# Designing a nanobody against a Streptomyces MBL fold metallo-hydrolase

Target, the Streptomyces MBL fold metallo-hydrolase: MGGEYTEETYGEVTVLVGARRGAYPYANSLLVRGTDATLVVDPSLSLGDGAPPADAVLVSHAHEDHIAGLGSYDVPVHIHVGDLGPLRSRELMVAGFGYPPEEARAADRMLRDDFHVTGRPDALGFSDGTVFDLGGRTVTVVHLPGHTPGHSGFLIEPDGFLFVADMDLTSFGPFYGDARSDLADFEASMRRCGDIDARWYGTAHQKGVIEGHRSSGAGSPSTRRWSNGGRRHCWPS

Starting nanobody, numbered sequentially along its chain: EVQLVESGGGLVQTGDSLRLSCAASGSLSSSYSMAWFRQAPGKQRELVARVYGNIGFEYADFAKVRFTISRDTAKQTVYLQMSSLRPEDTAVYYCAVETGGRDYWGQGTQVTVSS

Here is the predicted structure of the unmutated complex.
């Protein structure tokens, strides 16, 4: 039985587009293959029985829609140290939302029942600049905090693909349910993301993949530079 | 129970190379990282390099060019190849294993780099 996702390919990066184009409760996942190893990023609900094999899993941040598919993977799981606790423990994830007790109990049931979150105590922490060398292809961690303390993107070379996860969001704050959010960090992360010149910017939800300034130029002259607050955005606002 | 034994430290001169080794005894799960940390007198312990499986690598800024971490999974051993050593690299170097539930640390091996 396959999953409920479709595949879109950018260079050699495969985006596993979630149901409803990655709209919550789904999300977009990545499949990245090198000659020596394969990674999956943010295994979502949409992977289901169709989850592709991988040698390791990377997680952008510890929210339920990005980890619902972890049960299909017995391989090492990696996340930024800032989100390691919530990934290892459902109790810590719920605590990180910052809800009053009744809402916290409802969130715990939702995580358990709807997203299959059981905690991954064997998860390992990475930090900014960690490189996963897959053979002819690398995945470099780009720490982009604000949405959560550990929120990270992944720069995939030589493809020029920057996965930005939830940096695509037009609003910020408590409706994401995480008391650990920080607006100043988010604004700094937007600036950092704008300093990275990529061919494609992969988002975790409905905006999908956005083409960057490194377009081919052949027959189609549209190359745009995005900016916000005096620095380049990764994508239009 | 896991025990870590570092070796390969010593007194060397500026510009020299050293290779540190650390062997872990005992049973480890398949999901763990191995790392080198260092601590100079009066300073905080700091990461030098970490390896996740055989494909994930993290280096401190001071180590990115001059040091290489590697591991032999069959021997449960991690290595740190240090080149172009400088006096500021003088420290006790510690091996660590992180398993998700508990971290294990070696006793440390002294590296001293003279001018």
């Amino acid at each position: 039985m396959g999953g409920e996702y479709t595949e879109e390919t950018y260079g050699e990066v495969t985006v596993l587009v979630g149901a409803r184009r990655g709209a919550y409760p789904y999300a977009n996942s990545l499949l990245v293959r090198g000659t020596d190893a394969t990674l999956v990023v943010d295994p979502s609900l949409s992977l289901g029985d169709g989850a592709p094999p991988a040698d390791a899993v990377l997680v952008s941040h510890a929210h339920e829609d990005h980890i619902a598919g972890l049960g299909s993977y017995d391989v090492p799981v990696h996340i930024h140290v800032g989100d390691l606790g919530p990934l290892r423990s459902r109790e810590l994830m719920v605590a990180g939302f910052g809800y009053p007790p009744e809402e916290a109990r409802a969130a715990d049931r939702m995580l358990r029942d709807d997203f299959h979150v059981t905690g991954r105590p064997d998860a390992l922490g990475f930090s900014d600049g960690t490189v996963f060398d897959l053979g002819g292809r690398t995945v470099t961690v780009v720490h982009l905090p604000g949405h959560t303390p550990g929120h990270s993107g992944f720069l995939i070379e030589p493809d020029g693909f920057l996965f930005v996860a939830d940096m695509d969001l037009t609003s910020f704050g408590p409706f994401y349910g995480d008391a650990r959010s920080d607006l100043a960090d988010f604004e700094a992360s937007m600036r950092r993301c704008g300093d990275i010149d990529a061919r494609w910017y992969g988002t975790a939800h409905q905006k999908g993949v956005i083409e960057g300034h490194r377009s081919s130029g052949a027959g189609s002259p549209s190359t745009r530079r995005w900016s916000n607050g005096g620095r380049r955005h990764c994508w239009p606002s | 129970e896991v025990q870590l034994v570092e070796s390969g430290g010593g007194l060397v001169q500026t510009g020299d190379s050293l290779r540190l080794s650390c062997a872990a005894s005992g049973s480890l799960s398949s999901s763990y990282s191995m790392a080198w940390f260092r601590q100079a007198p009066g300073k905080q312990r700091e990461l030098v390099a970490r390896v996740y499986g055989n494909i994930g690598f993290e280096y401190a800024d001071f180590a990115k060019v001059r040091f290489t971490i590697s591991r032999d999974t069959a021997k449960q051993t991690v290595y740190l190849q240090m080149s172009s050593l400088r006096p500021e690299d003088t420290a006790v170097y510690y091996c660590a294993v992180e398993t998700g539930g508990r971290d294990y640390w070696g006793q440390g091996t002294q590296v001293t780099v003279s001018s």

Every structure here is predicted, and every binding outcome is computed from those structures rather than measured.

## The CDR2 and CDR1 loops

Problem, round 1. What does p.Asn54Arg + p.Phe57Thr, a pair of CDR2 edits, do to the starting design?

Solution. The pair is predicted to destabilize the complex greatly. Originally, binder Asn54 has no steady contact, while Phe57 forms a backbone-to-backbone hydrogen bond with target Val131. The edited nanobody cannot be placed reliably on the target, and this round cannot separate the two effects. The starting design stays.

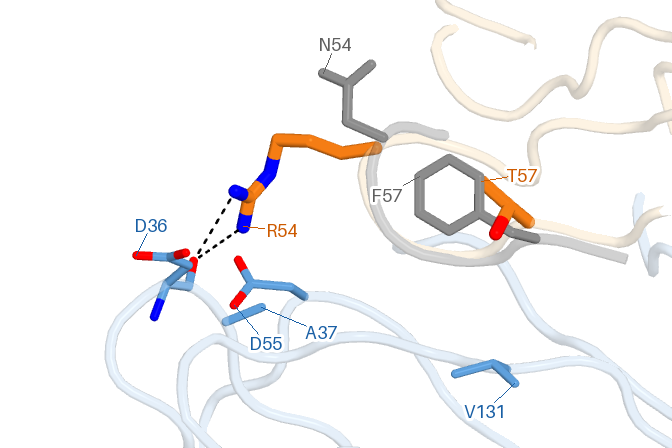
The edits p.Asn54Arg + p.Phe57Thr near target Asp36, Ala37, Asp55 and Val131, with old side chains gray, new ones orange and target residues blue. Dashes in these pictures mark polar contacts in a single prediction; the description keeps to bonds found in a majority of the models.

Problem, round 2. How does the starting design respond to p.Ser31Asn in CDR1?

Solution. This edit is predicted to stabilize the complex greatly. Binder Ser31 hydrogen-bonds to the backbone of target Asp122, whereas Asn31 hydrogen-bonds to that aspartate and also rests against target Pro76. The longer amide side chain plausibly covers more surface while still offering a polar partner. Asn31 is carried forward in the best design so far.

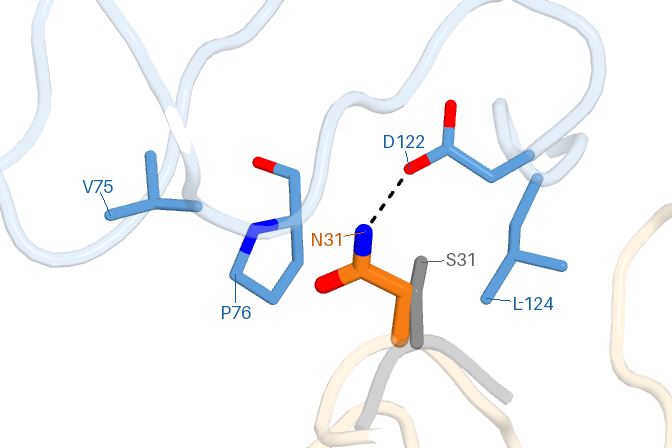
The edit p.Ser31Asn beside target Val75, Pro76, Asp122 and Leu124.

Problem, round 3. With Asn31 in place, what follows from p.Phe57Thr alone in CDR2?

Solution. A large destabilization is predicted, and Phe57 stays. Its backbone pairs with that of target Val131, but the threonine variant has no dependable binding position. Threonine offers the same backbone groups, so that contact alone does not explain the loss.

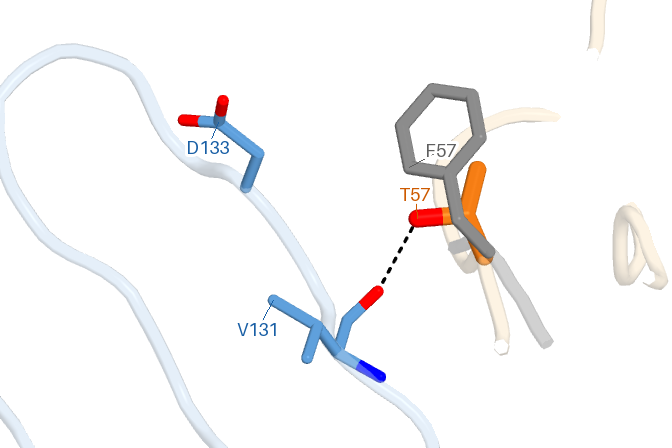
The edit p.Phe57Thr beside target Val131 and Asp133.

Problem, round 4. What is the effect of a polar side chain at CDR2 position 55, through p.Ile55Asn?

Solution. It is predicted to destabilize the complex severely and is dropped. Binder Ile55 nestles against target Ala37 and Phe132, and its backbone hydrogen-bonds with that of target Asp133. With asparagine, the docking becomes uncertain. An amide is probably a poor match for these nonpolar side chains, which cannot replace the hydrogen bonds it makes with water.

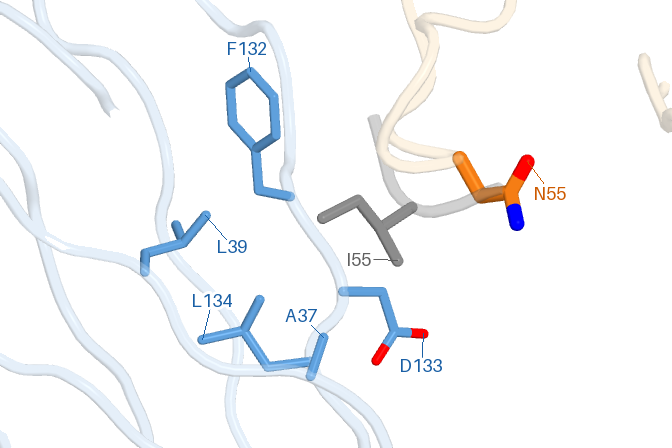
The p.Ile55Asn variant laid onto the earlier pose, near target Ala37, Leu39, Phe132 and Asp133.

Problem, round 5. How does p.Phe57Leu, which keeps this CDR2 position hydrophobic, compare with the best design so far?

Solution. Leucine is predicted to destabilize the complex greatly, so Phe57 remains. No trustworthy arrangement emerges to preserve the backbone pairing with target Val131. Since threonine and leucine both fall short, the size or flat shape of the ring may matter beyond hydrophobicity.

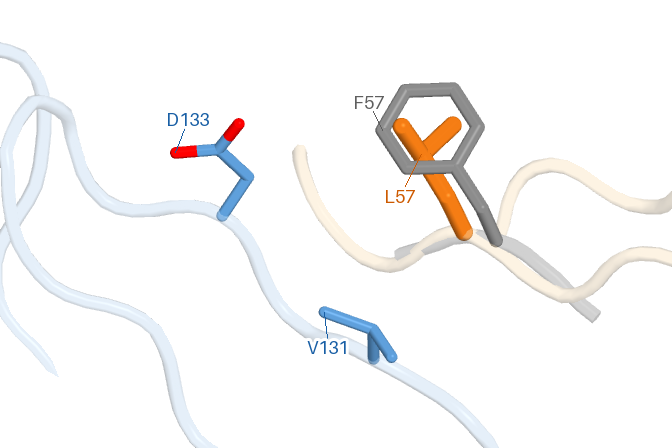
The edit p.Phe57Leu with target Val131 and Asp133.

Problem, round 6. What happens when p.Gly56Ala adds a methyl group to CDR2?

Solution. The prediction is a sharp destabilization, and glycine is kept. Binder Gly56 only grazes target Val131 and Phe132, and the alanine variant finds no clear fit. Between two residues that pair with the target backbone, there may be little room for a side chain, or a need for backbone angles that favor glycine.

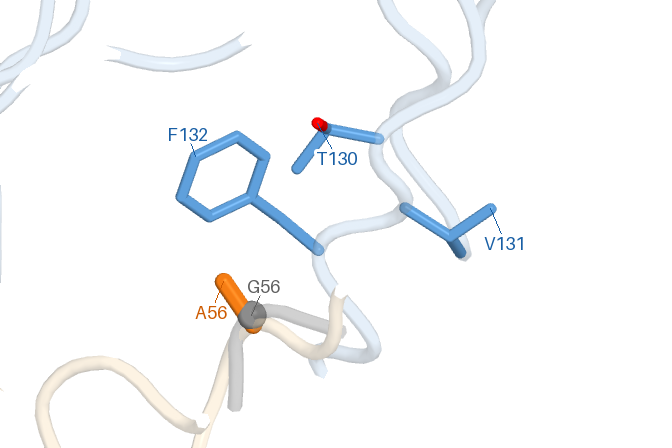
The edit p.Gly56Ala next to target Thr130, Val131 and Phe132.

Problem, round 7. In CDR1, what does p.Asn31Val do?

Solution. Valine is predicted to destabilize the complex heavily and is discarded. Binder Asn31 touches target Pro76 and hydrogen-bonds to target Asp122, while the variant's placement is unresolved. Valine's branched side chain cannot form hydrogen bonds, which may leave the aspartate without a partner.

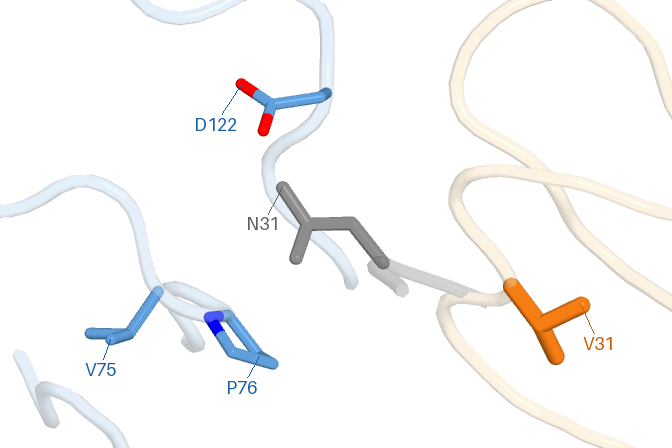
The p.Asn31Val variant laid onto the earlier pose, near target Val75, Pro76 and Asp122.

## CDR3 and the neighboring loops

Problem, round 8. What comes of placing an aromatic ring in CDR3 with p.Gly100Tyr?

Solution. The complex is predicted to be greatly destabilized, so Gly100 stays. The glycine backbone hydrogen-bonds to target Arg88; tyrosine trades that bond for packing against target Arg88 and Pro121. Accommodating the ring may disturb the loop, although the contacts do not establish a cause.

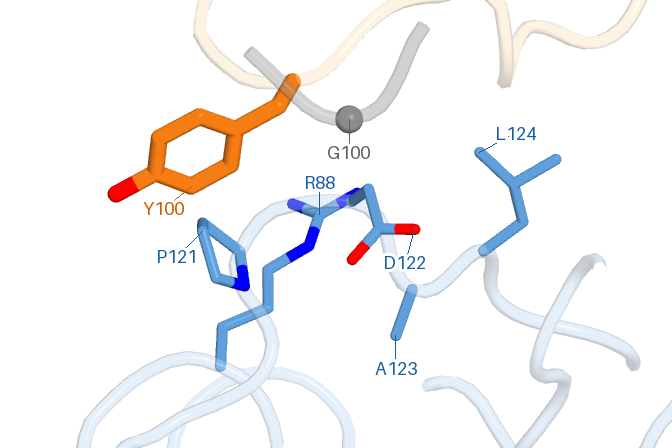
The edit p.Gly100Tyr near target Arg88, Pro121, Asp122 and Leu124.

Problem, round 9. How does p.Tyr32Arg in CDR1 fare?

Solution. It is predicted to destabilize the complex by a wide margin and is set aside. Binder Tyr32 merely brushes target Leu124, yet with arginine the binding geometry is uncertain. So light a contact explains little; the ring might instead help shape the nanobody's own loops.

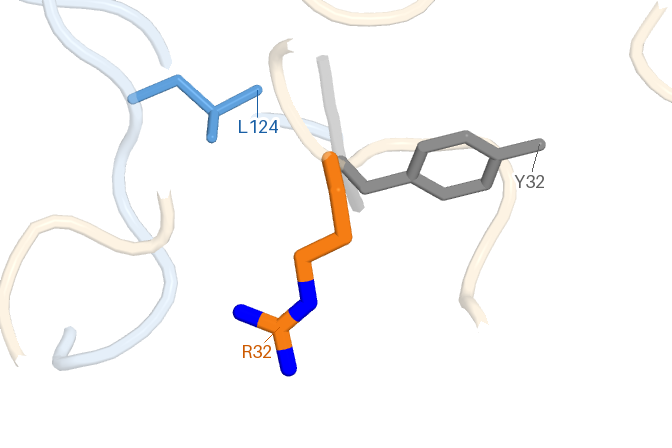
The edit p.Tyr32Arg beside target Leu124.

Problem, round 10. What does swapping isomers in CDR2 with p.Ile55Leu change?

Solution. A large destabilization is predicted, and Ile55 is retained. Isoleucine fits against target Ala37 and Phe132 and pairs with the backbone of target Asp133, but leucine yields no reliable docking. Taken with the asparagine result, this suggests that shape matters: isoleucine branches next to the backbone, which tends to favor an extended chain.

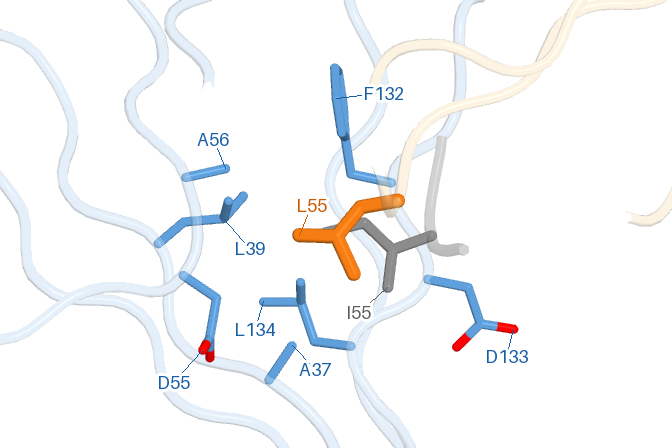
The edit p.Ile55Leu among target Ala37, Leu39, Phe132 and Asp133.

Problem, round 11. What happens when p.Gly100Asp puts a negative charge in CDR3?

Solution. Predicted stability is about unchanged, and the best design so far keeps Gly100. The backbone hydrogen bond to target Arg88 disappears, and Asp100 makes no lasting contact. Elsewhere, binder Asn31 gains packing with target Leu124, binder Phe57 with target Val131, and binder Glu58 gains a hydrogen bond to target Thr130. These may compensate, or the lost bond may matter little. Its loss alone therefore seems unlikely to explain the tyrosine result.

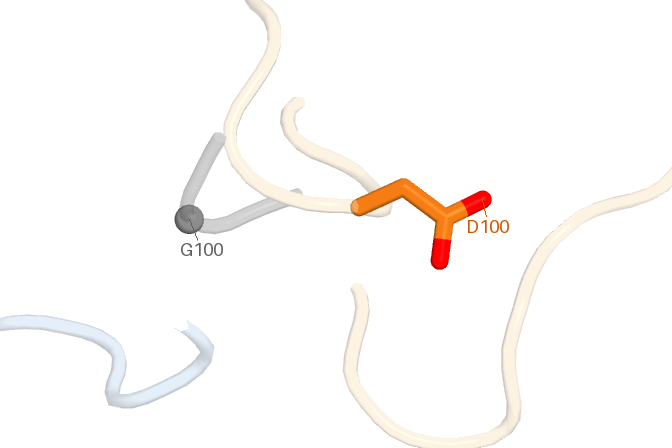
The edit p.Gly100Asp with the old binder laid onto the new pose, and no target residue close enough to be drawn.

Problem, round 12. How does CDR1 respond to p.Asn31Tyr?

Solution. Tyrosine is predicted to destabilize the complex greatly, so Asn31 stays. Its contacts with target Pro76 and Asp122 give way to an ill-defined interface. Tyrosine can hydrogen-bond but is probably too large here. Together with valine, it points to a preference for a small, polar residue.

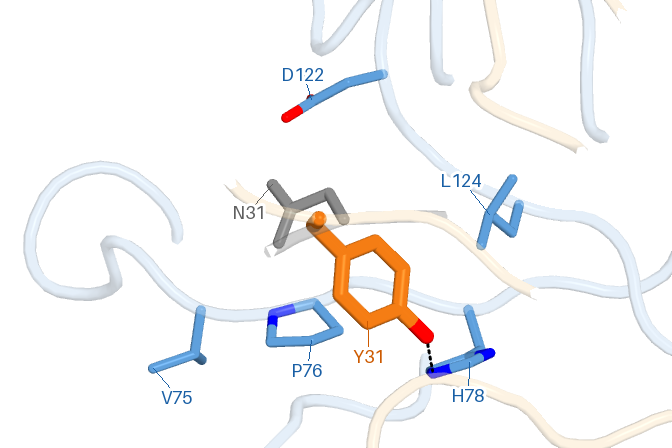
The edit p.Asn31Tyr near target Pro76, His78, Asp122 and Leu124.

Problem, round 13. What is the result of p.Tyr52Lys in CDR2?

Solution. Severe destabilization is predicted, and the edit is dropped. Binder Tyr52 lies against target His78, Leu124, Gly125, Phe126 and Thr130, and hydrogen-bonds to the Gly125 backbone. The lysine variant cannot be positioned with confidence. A flexible, charged chain presumably cannot replace a broad ring tipped with a hydroxyl.

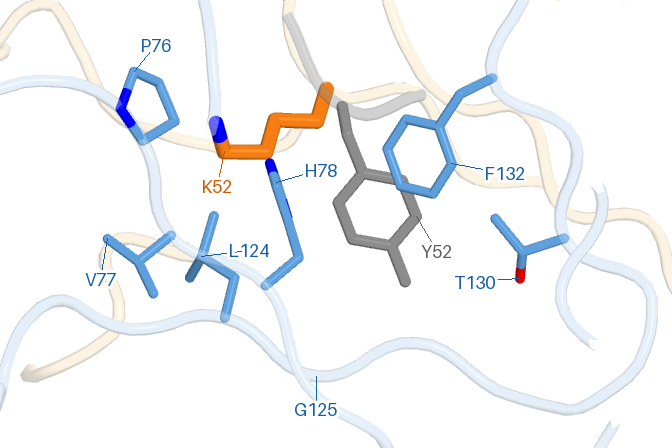
The p.Tyr52Lys variant laid onto the earlier pose, near target His78, Leu124, Gly125 and Thr130.

Problem, round 14. What does p.Gly101Trp do in CDR3?

Solution. This edit is predicted to destabilize the complex greatly, and Gly101 remains. The glycine has no persistent target contact, and tryptophan leaves the nanobody's position in doubt. No lost contact at this site accounts for that, though crowding or an altered loop shape could.

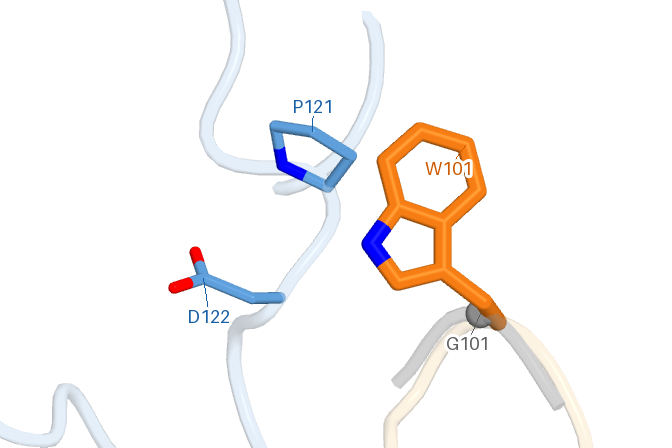
The edit p.Gly101Trp near target Pro121 and Asp122.

## Along CDR2

Problem, round 15. How does p.Asn54Arg alone affect the best design so far?

Solution. Arginine is predicted to stabilize the complex and is carried forward alongside Asn31. Where binder Asn54 has no steady partner, Arg54 hydrogen-bonds to the backbone of target Asp36 and forms a salt bridge with target Asp55. Its reach and positive charge appear to suit this acidic patch.

Other contacts shift too. Binder Asn31 loses its earlier hydrogen bond to target Asp122, bonding to that residue's backbone instead, and now meets target Leu124. Binder Phe57 settles against target Val131, and binder Glu58 adds a hydrogen bond to target Thr130. The loss in round 1 thus probably stems from p.Phe57Thr.

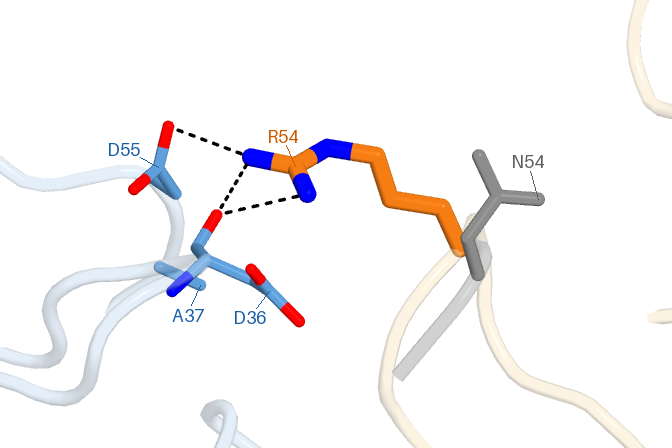
The edit p.Asn54Arg with target Asp36, Ala37 and Asp55.

Problem, round 16. With both Asn31 and Arg54 in the binder, what does p.Phe57Thr do?

Solution. Again it is predicted to destabilize the complex greatly, and Phe57 stays. Thr57 keeps the backbone pairing with target Val131 and adds another hydrogen bond to that backbone, but loses the ring's packing against the valine. The added polar contact apparently cannot make up for the aromatic side chain.

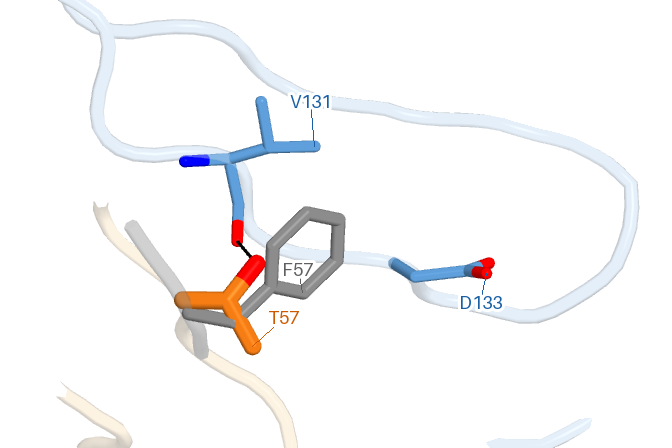
The edit p.Phe57Thr alongside target Val131 and Asp133.

## CDR1 and the base of CDR3

Problem, round 17. What follows from p.Asn31Ser + p.Asp103Thr, which restores the CDR1 serine and removes a CDR3 charge?

Solution. Together the edits are predicted to stabilize the complex, and both are kept. Like Asn31, binder Ser31 touches target Pro76 and hydrogen-bonds to the backbone of target Asp122, but it packs against Asp122 in place of target Leu124. Binder position 103 has no steady target contact before or after. The contacts do not clearly explain the gain, and neither edit can be credited alone. Given round 2, serine's merit may depend on the surrounding sequence, or Thr103 may outweigh a cost at position 31.

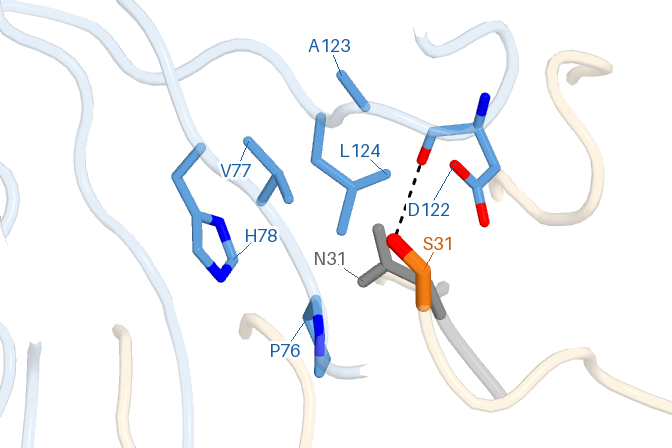
The edit p.Asn31Ser near target Pro76, His78, Asp122 and Leu124.

## The whole interface

The best design overall carries p.Asn54Arg + p.Asp103Thr relative to the start, with position 31 back at serine. Its complex is predicted to be far more stable than the starting one, and its interface is modelled with confidence.

Final nanobody: EVQLVESGGGLVQTGDSLRLSCAASGSLSSSYSMAWFRQAPGKQRELVARVYGRIGFEYADFAKVRFTISRDTAKQTVYLQMSSLRPEDTAVYYCAVETGGRTYWGQGTQVTVSS

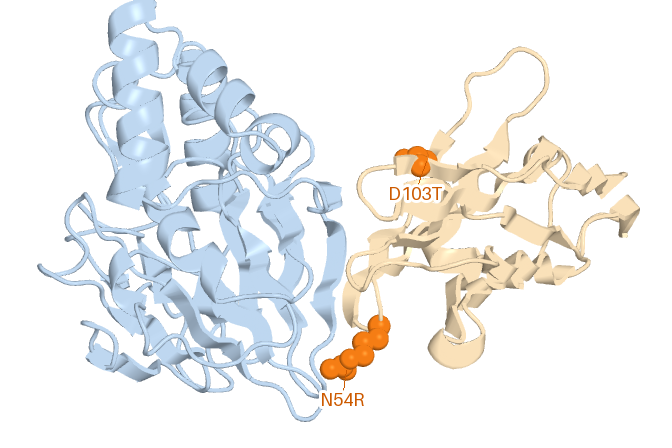
The whole final complex, with the target pale blue, the binder pale orange and the side chains from p.Asn54Arg + p.Asp103Thr as orange spheres.

## What this target wants from a binder

The predictions favor an interface carried mainly by CDR2, whose backbone pairs with the target strand at Val131 and Asp133. They favor tyrosine at binder position 52 for broad packing around target Gly125, and a long, positive arginine at 54 to reach target Asp55. Binder position 55 prefers isoleucine's branched, nonpolar shape against target Ala37 and Phe132, followed by glycine at 56 and an aromatic phenylalanine at 57.

In CDR1, the predictions favor a small polar residue at 31, serine or asparagine, near target Pro76 and Asp122, with tyrosine retained at 32. In the final model, binder Glu58 hydrogen-bonds to target Ser127 and Thr130, while binder Glu98 forms a salt bridge with target Arg88 and touches target Leu124. Neither glutamate is tested by an edit.

The predictions argue against bulky rings at binder positions 31, 100 and 101, valine at 31, and trading Tyr32 or Tyr52 for a positive side chain. They also disfavor every substitution tried at binder positions 55 to 57, even conservative ones, so the shape of this stretch is best preserved.